Designing a minibinder against adenylyl-sulfate kinase

The target is bacterial adenylyl-sulfate kinase, an enzyme of sulfate assimilation.

Target sequence: MGRVYWITGLSGAGKTTIAEALLKAIREAGQSAVFLDGDQLREVFGRREAYQREDRLDLALQYARLCKMLSEQGLTVICATISLFKEVHAWNREHIPGYTEIFLKVPLDVLRARDSKAIYSQAAEGKLQQVMGVDIPHDEPPSPDLEIVNDGSRSPAEIARIIYELH

Starting binder, 63 residues in three helices: MSDAERAEVEAIVAELREAVAAENAGEPREPVKQRLRDIWERLREYFDDDEVDTVFFLVAMLQ

In silico complex, binder last:
């Protein structure tokens, strides 16, 4: 059974950067991993033009099933995805024995300061921010193996080492 | 981002919300899918793929 590193969070949380650093740490240890970030997942499953909640949930469960299938073939898998649904968190925990869940959190003000084109501060500031109100509509993992507030105080390499050394 | 660019993005996001609402109301999926493809490409002029995907995710969760 290969380990599945499921790195989840909203855009700007550093998912791809940390996933890349983790891949590097795995390679430096003489191992390999399948790397699935947003670009790779879009390439495999195609571009999505219609994303209802149920459609996105179904897609996220397809990502999870792919990770499970690869893990069952002995491959280490790094999956960096938004996919913030309680149904996905529960399915992964139940069905993926080597499942390691990393939840990346970034306060909204840090997202704005870090990302020159942060979607929350410029693109969504009018309509999306007004509609979202006090809360961003997503399900946080209830019991991640690691929760990281990615505020820039630690380098991606430091975070990746923490993740890698969990097991 | 300029005021004009912000207004354009806000208009595109409003179109996205309308397209999602039309699908929820039972309109045929194929015409709605084409509108959503066009919306994605228009947002790509301002955002990368990950950022556009986040916009789509947030609209889906709010609808």
């Amino acid at each position: 059974m290969g380990r599945v590193y499921w790195i989840t969070g909203l855009s700007g949380a550093g998912k791809t950067t940390i996933a890349e650093a983790l891949l590097k740490a795995i390679r430096e240890a003489g191992q390999s991993a399948v790397f699935l970030d947003g670009d790779q997942l879009r390439e495999v499953f195609g571009r999505r033009e219609a994303y209802q909640r149920e459609d996105r949930l179904d897609l996220a469960l397809q990502y999870a099933r792919l990770c499970k299938m690869l893990s069952e073939q002995g491959l280490t898998v790094i999956c960096a995805t938004i996919s913030l649904f309680k149904e996905v968190h529960a399915w992964n925990r139940e069905h993926i024995p080597g499942y390691t869940e990393i939840f990346l959190k970034v306060p909204l003000d840090v997202l704005r300061a870090r990302d020159s084109k942060a979607i929350y501060s410029q693109a969504a500031e009018g309509k999306l921010q007004q509609v979202m109100g006090v809360d961003i509509p997503h399900d946080e993992p209830p019991s991640p193996d690691l929760e990281i507030v990615n505020d820039g105080s630690r380098s991606p390499a430091e975070i990746a080492r923490i993740i890698y050394e969990l097991h | 981002m300029s005021d004009a660019e912000r207004a354009e993005v806000e208009a595109i996001v409003a179109e996205l919300r309308e397209a999602v609402a039309a699908e929820n109301a039972g309109e045929p999926r194929e015409p709605v899918k084409q509108r959503l493809r066009d919306i994605w490409e228009r947002l790509r002029e301002y955002f990368d793929d990950d950022e556009v995907d986040t916009v789509f995710f947030l609209v889906a969760m709010l609808q």

The site includes the target's Leu10 and Ser11, a charged stretch from Arg42 to Arg56, Ile82 to Phe85, and the region from Lys117 to Pro137. Below, residues belong to the binder unless marked as the target's. Every structure and binding outcome here is computed, and none is measured. Each variant is made from, and compared with, the best design so far.

Problem: What does Leu36Asn + Arg37Lys do?

Solution: Predicted binding is about unchanged, and the starting design stays. In helix 2, Asn36 adds contact with target Tyr51, while Lys37 touches target Glu49 without arginine's salt bridge. These changes may offset each other.

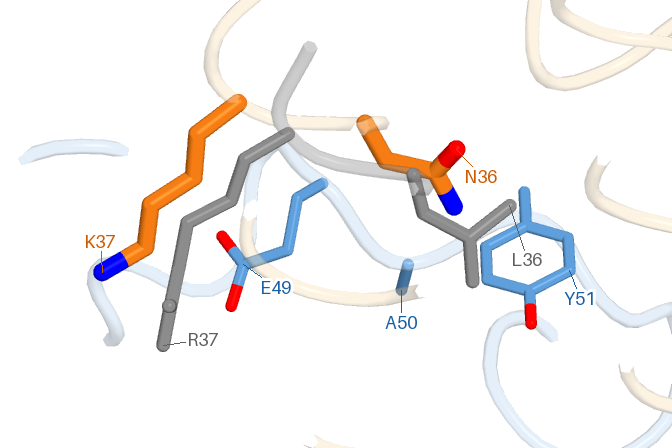
Leu36Asn + Arg37Lys near target Glu49 and Tyr51, with old side chains gray, new ones orange and target residues blue. Only one of the repeated predictions is pictured each time, with dashes for its possible hydrogen bonds; a bond that most other predictions lack is treated as absent in the text.

Problem: How does Val9Thr + Lys33His fare?

Solution: It is predicted to stabilize the complex and is carried forward. Lys33 only grazed target Glu49, whereas His33 hydrogen-bonds to it and lies against target Tyr51, as suits a polar ring. Thr9 brushes target Gln122 and the pose shifts, so histidine may not deserve all the credit.

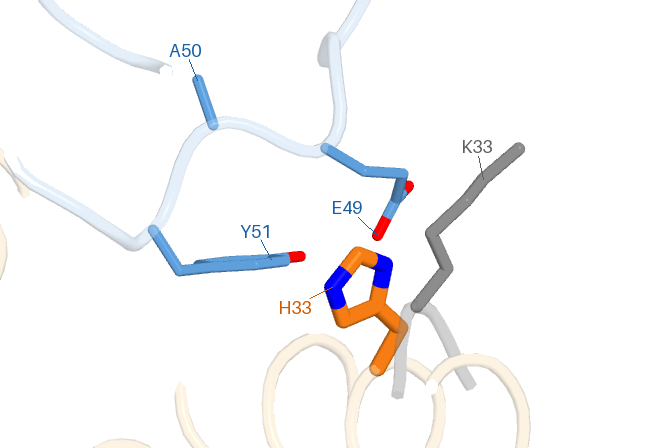
Lys33His beside target Glu49 and Tyr51.

Problem: What follows from Glu23Gln + Gln63Lys?

Solution: Predicted binding is weaker. In helix 1, Gln23 removes a negative charge near target Asp55 but loses the hydrogen bond to target Gln52. At the binder's tip, Lys63 gives up a faint contact with target Glu125.

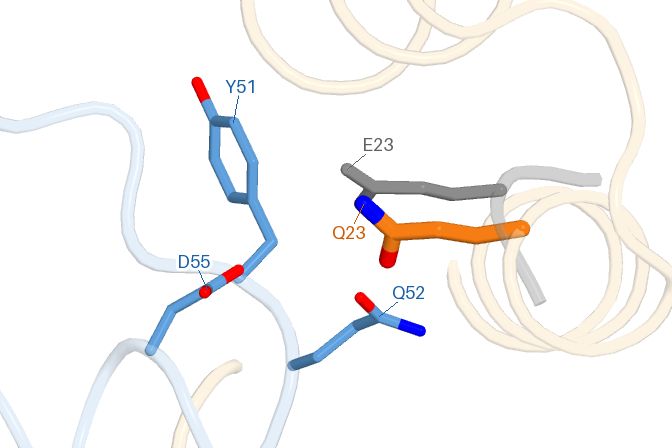
Glu23Gln near target Gln52 and Asp55.

Problem: What about Arg37Phe + Glu51Tyr?

Solution: The predicted loss is large. Phe37 meets target Arg47, and Tyr51 meets target Ile119 and Tyr120, but the salt bridges to target Glu49 and Arg114 disappear. Aromatic contact seems a poor substitute for these charge pairs.

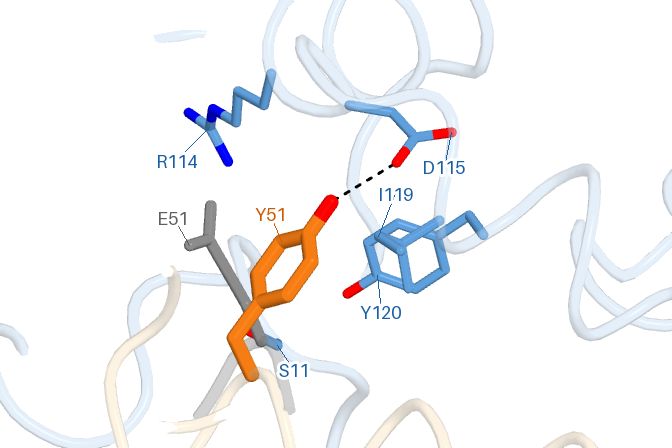
Glu51Tyr near target Arg114, Ile119 and Tyr120.

Problem: How does Glu23Gln + Met61Asp compare?

Solution: It comes out ahead in the prediction and is kept. In helix 3, Met61 lay against target Arg53, Phe85 and His138. In a shifted pose, Asp61 stays by target Arg53 and forms a salt bridge with target Arg56. Gln23 again loses its hydrogen bond, so the acid beside the arginines is the likelier benefit.

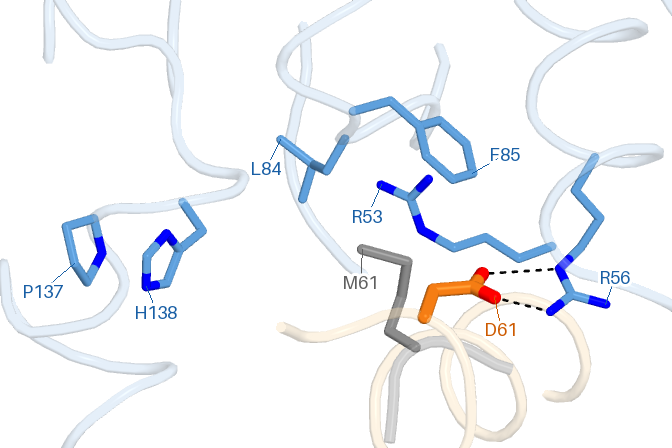
Met61Asp near target Arg53, Arg56 and Phe85.

Problem: What does Phe57Ser + Leu62Phe do?

Solution: It is predicted to destabilize the complex greatly. Phe57 rested against target Leu10 and Leu84, a nonpolar patch that serine is probably too small to cover. Phe62 adds contact with target Pro137, but Asp50 loses its salt bridge to target Lys15.

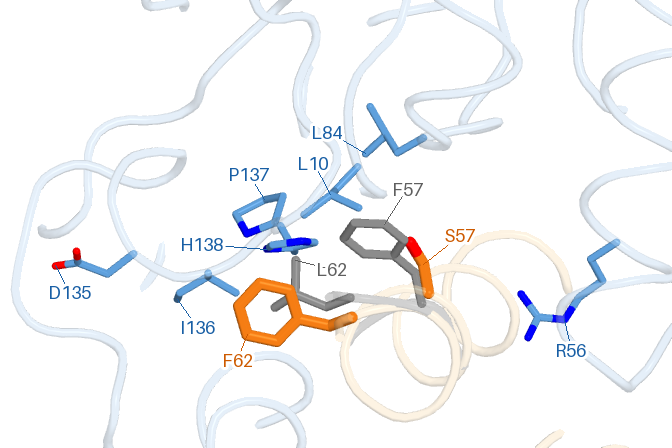
Phe57Ser + Leu62Phe near target Leu10, Leu84, Ile136 and Pro137.

Problem: What happens with Asp50Glu + Phe56Tyr?

Solution: Predicted binding is much weaker. Glu50 keeps aspartate's contacts with target Ser11, Lys15 and Ile82, and Tyr56 stays against target Arg56. The pose shifts, but these preserved contacts do not explain the loss.

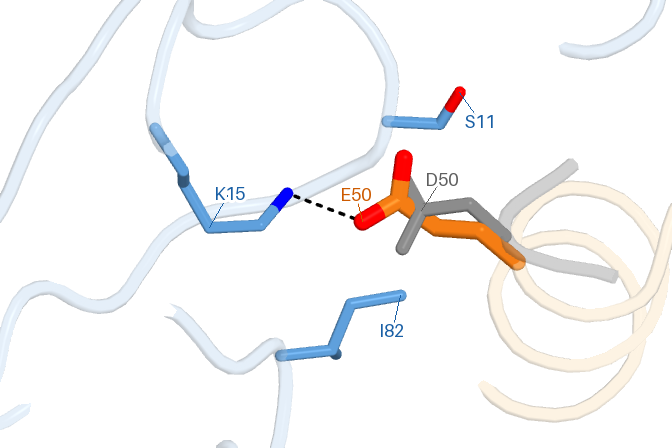
Asp50Glu among target Ser11, Lys15 and Ile82.

Problem: And Glu10Gln + Asp50Thr?

Solution: This is expected to hurt badly, and no reliable binding pose emerges. Glu10 had touched target Gln122, and Asp50 had paired with target Lys15. Threonine cannot make that salt bridge, which is a plausible cause.

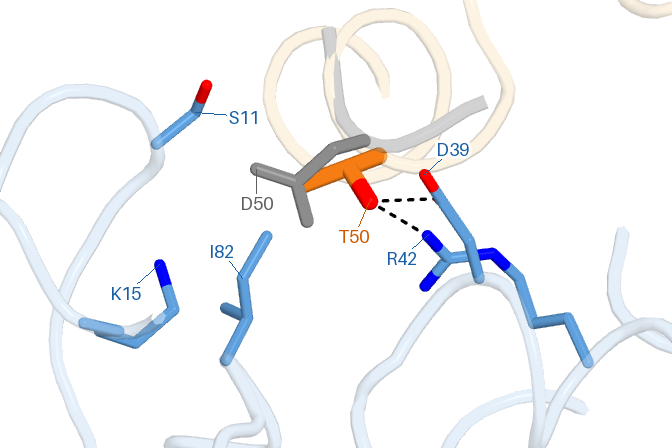
Asp50Thr near target Ser11, Lys15 and Ile82.

Problem: How does Asp61Pro + Leu62Asn fare?

Solution: It falls far behind in the prediction. Pro61 forfeits the salt bridge to target Arg56 and may distort the helix end. Asn62 loses leucine's nonpolar contact with target Ile136.

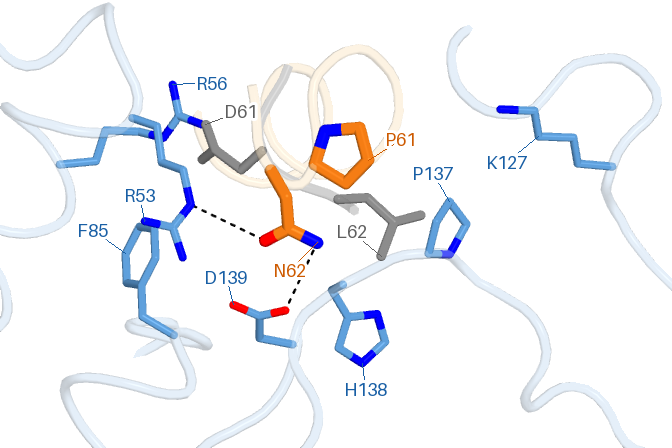
Asp61Pro + Leu62Asn near target Arg53, Arg56 and Asp139.

Problem: What follows from Arg6Met + Leu36Ile?

Solution: A large predicted loss follows. Met6 settles against target Lys117 and Ala118, where arginine made only light contact nearby. Ile36 keeps target Tyr51 but loses target Gln52, as does Gln23. These modest changes hardly explain the size of the loss.

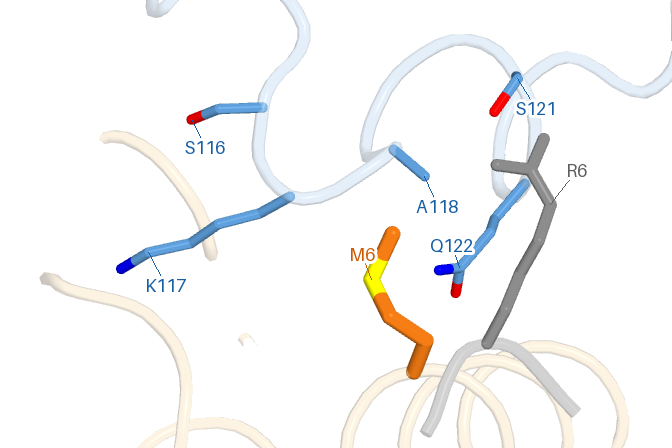
Arg6Met near target Lys117, Ala118 and Gln122.

Problem: What does Leu58Ile + Asp61Met do?

Solution: Predicted binding is far weaker. As the pose shifts, Ile58 trades target Val131 for target Ala124, Ile136 and Pro137. Met61 regains target Phe85 but cannot pair with target Arg56, again suggesting that an acid suits this position.

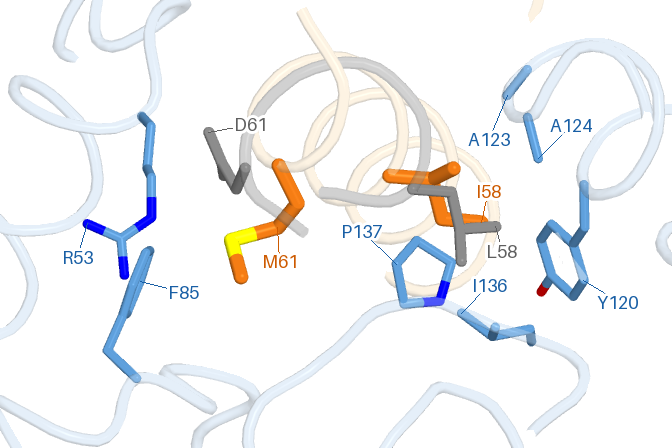
Leu58Ile + Asp61Met near target Arg53, Phe85, Tyr120 and Pro137.

Problem: What about Phe47Tyr + Leu58His?

Solution: It is expected to hurt severely, with no dependable pose. Phe47, in a loop, had touched target Lys117 and Ile119. Leu58 had nestled among target Tyr120, Ala123 and Val131, largely nonpolar surroundings that may not suit histidine.

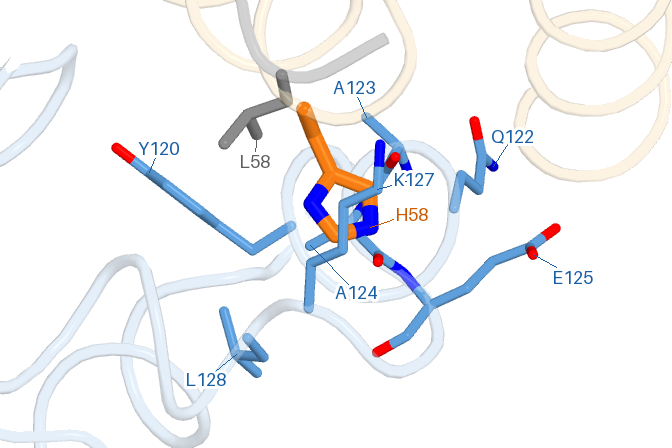
Leu58His laid onto the earlier design's pose, near target Tyr120 and Ala123.

Problem: How does Arg17Tyr + Leu58Tyr compare?

Solution: It comes out behind in the prediction. Tyr17 keeps a hydrogen bond to the backbone of target Ala123 but loses the salt bridge to target Glu125. Tyr58 reaches target Leu10 and Pro137 while leaving target Val131, so broader contact need not mean a better fit.

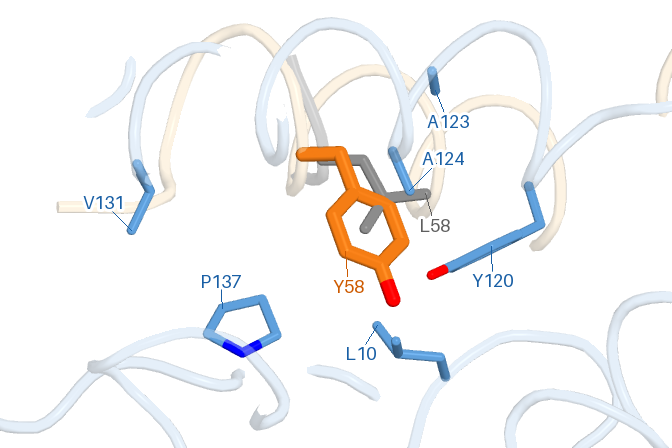
Leu58Tyr near target Leu10, Tyr120, Val131 and Pro137.

Problem: What happens with Glu51Leu + Val55Ala?

Solution: The predicted loss is large, and the binder cannot be placed with confidence. Glu51 had formed a salt bridge with target Lys117, whereas Val55 only skimmed target Ile119 and Ala123. The missing charge is the likelier cause.

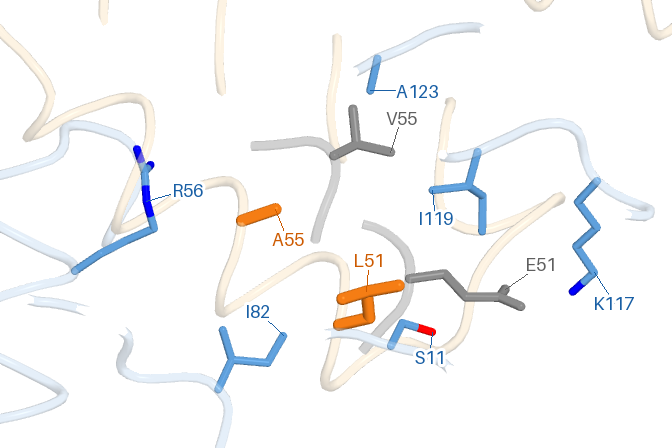
Glu51Leu + Val55Ala laid onto the earlier design's pose, near target Lys117, Ile119 and Ala123.

Problem: What does Gln23Glu + Phe47Tyr do?

Solution: Predicted binding is stronger, and both substitutions are kept. Tyr47 preserves the ring's contacts and adds a hydrogen bond to the backbone of target Lys117. The restored Glu23 stays by target Gln52 and hydrogen-bonds to the backbone of target Arg53. Tyr47's presence here suggests that His58 drove the earlier loss.

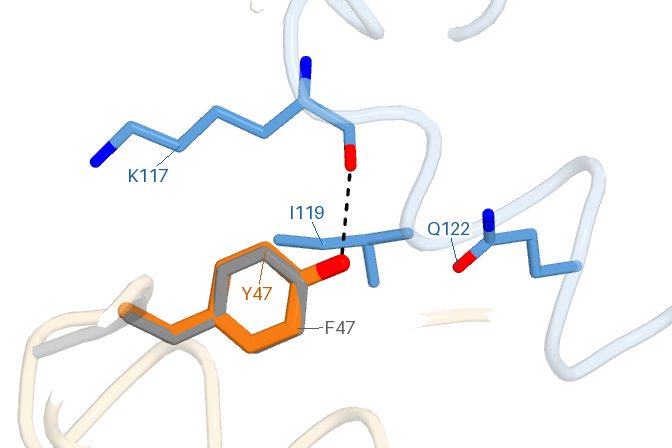
Phe47Tyr beside target Lys117, Ile119 and Gln122.

Problem: How does Arg37Lys + Phe57Trp fare?

Solution: It brings a predicted gain and becomes the best design so far. Trp57 still covers target Leu10 and Leu84, and adds a hydrogen bond to the latter's backbone, which phenylalanine's ring cannot make. Lys37 retains the salt bridge to target Glu49, so tryptophan is the likelier contributor.

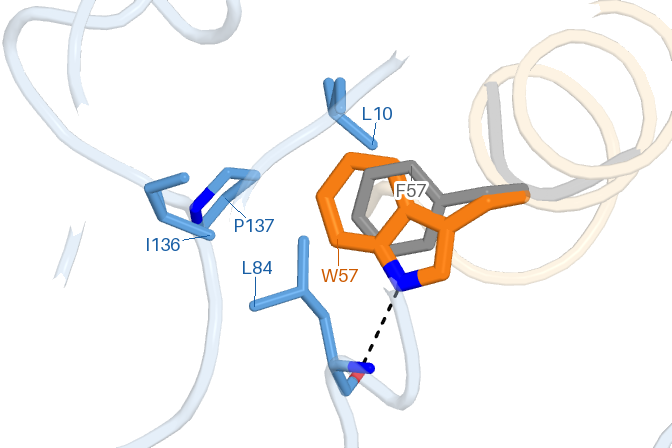
Phe57Trp against target Leu10 and Leu84.

Problem: What follows from Asn24Ala + Arg29Tyr?

Solution: It is predicted to destabilize the complex. Position 24 makes no lasting contact before or after. Tyr29 stays by target Gln52 but replaces the salt bridge to target Asp55 with a hydrogen bond, probably a poorer match for that acid.

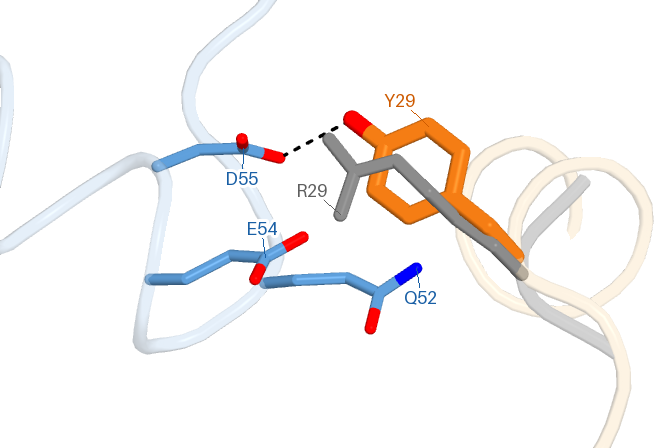
Arg29Tyr near target Gln52 and Asp55.

Problem: What about Val20Lys + Leu62Gln?

Solution: Predicted binding holds about level, and the variant is not kept. Neither residue at position 20 steadily touches the target. Gln62 gives up leucine's contacts with target Lys127, Val131 and Pro137, so these appear dispensable or offset by hydrogen bonds gained elsewhere.

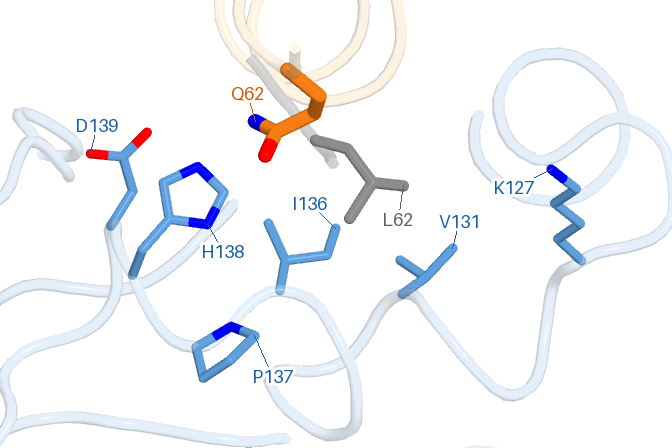
Leu62Gln near target Lys127, Val131, Pro137 and His138.

Problem: How does Trp40Arg + Ala60Asp compare?

Solution: It is expected to hurt greatly. Arg40 keeps contact with target Tyr51 but brings a positive charge near target Arg48. Ala60 only grazed target Arg56; Asp60 pairs with target Arg53 and Arg56, but Asp61 loses those same partners. The added acid seems to compete with its neighbor.

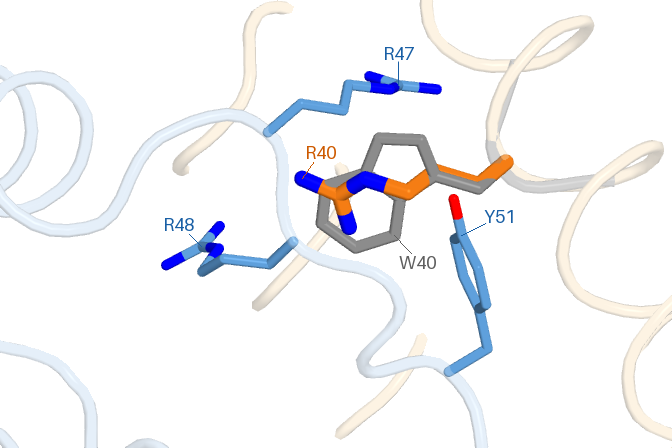
Trp40Arg near target Arg47, Arg48 and Tyr51.

The best design overall carries Val9Thr + Lys33His + Arg37Lys + Phe47Tyr + Phe57Trp + Met61Asp. Its interface is modelled with confidence, and its predicted binding is far stronger than the starting design's.

Final sequence: MSDAERAETEAIVAELREAVAAENAGEPREPVHQRLKDIWERLREYYDDDEVDTVFWLVADLQ

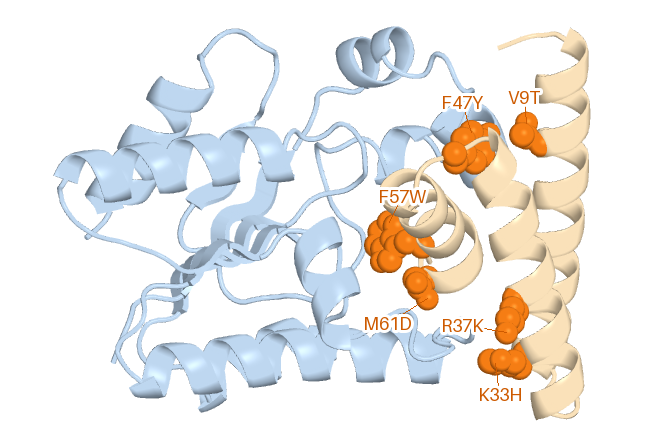
The final complex, with the target pale blue, the binder pale orange and side chains that differ from the start as orange spheres.

Because substitutions came in pairs, preferences at single positions are inferences. Along helix 3, the predictions favor acids facing the target's basic residues: Asp50 at target Lys15, Glu51 at target Lys117, and Asp61 at target Arg53 and Arg56. Between them, they favor a large aromatic at position 57 over target Leu10 and Leu84, and leucine at 58 against target Tyr120, Ala123 and Val131.

On helix 2, they favor positive residues at 29 and 37 for target Asp55 and Glu49, with His33, Leu36 and Trp40 around target Tyr51. Rings that also hydrogen-bond to the target's backbone, as Tyr47 and Trp57 do, appear useful. The predictions argue against trading salt bridges for uncharged contacts, shrinking position 57, replacing Leu58 or even lengthening Asp50, and against a positive charge at 40 or a second acid beside Asp61.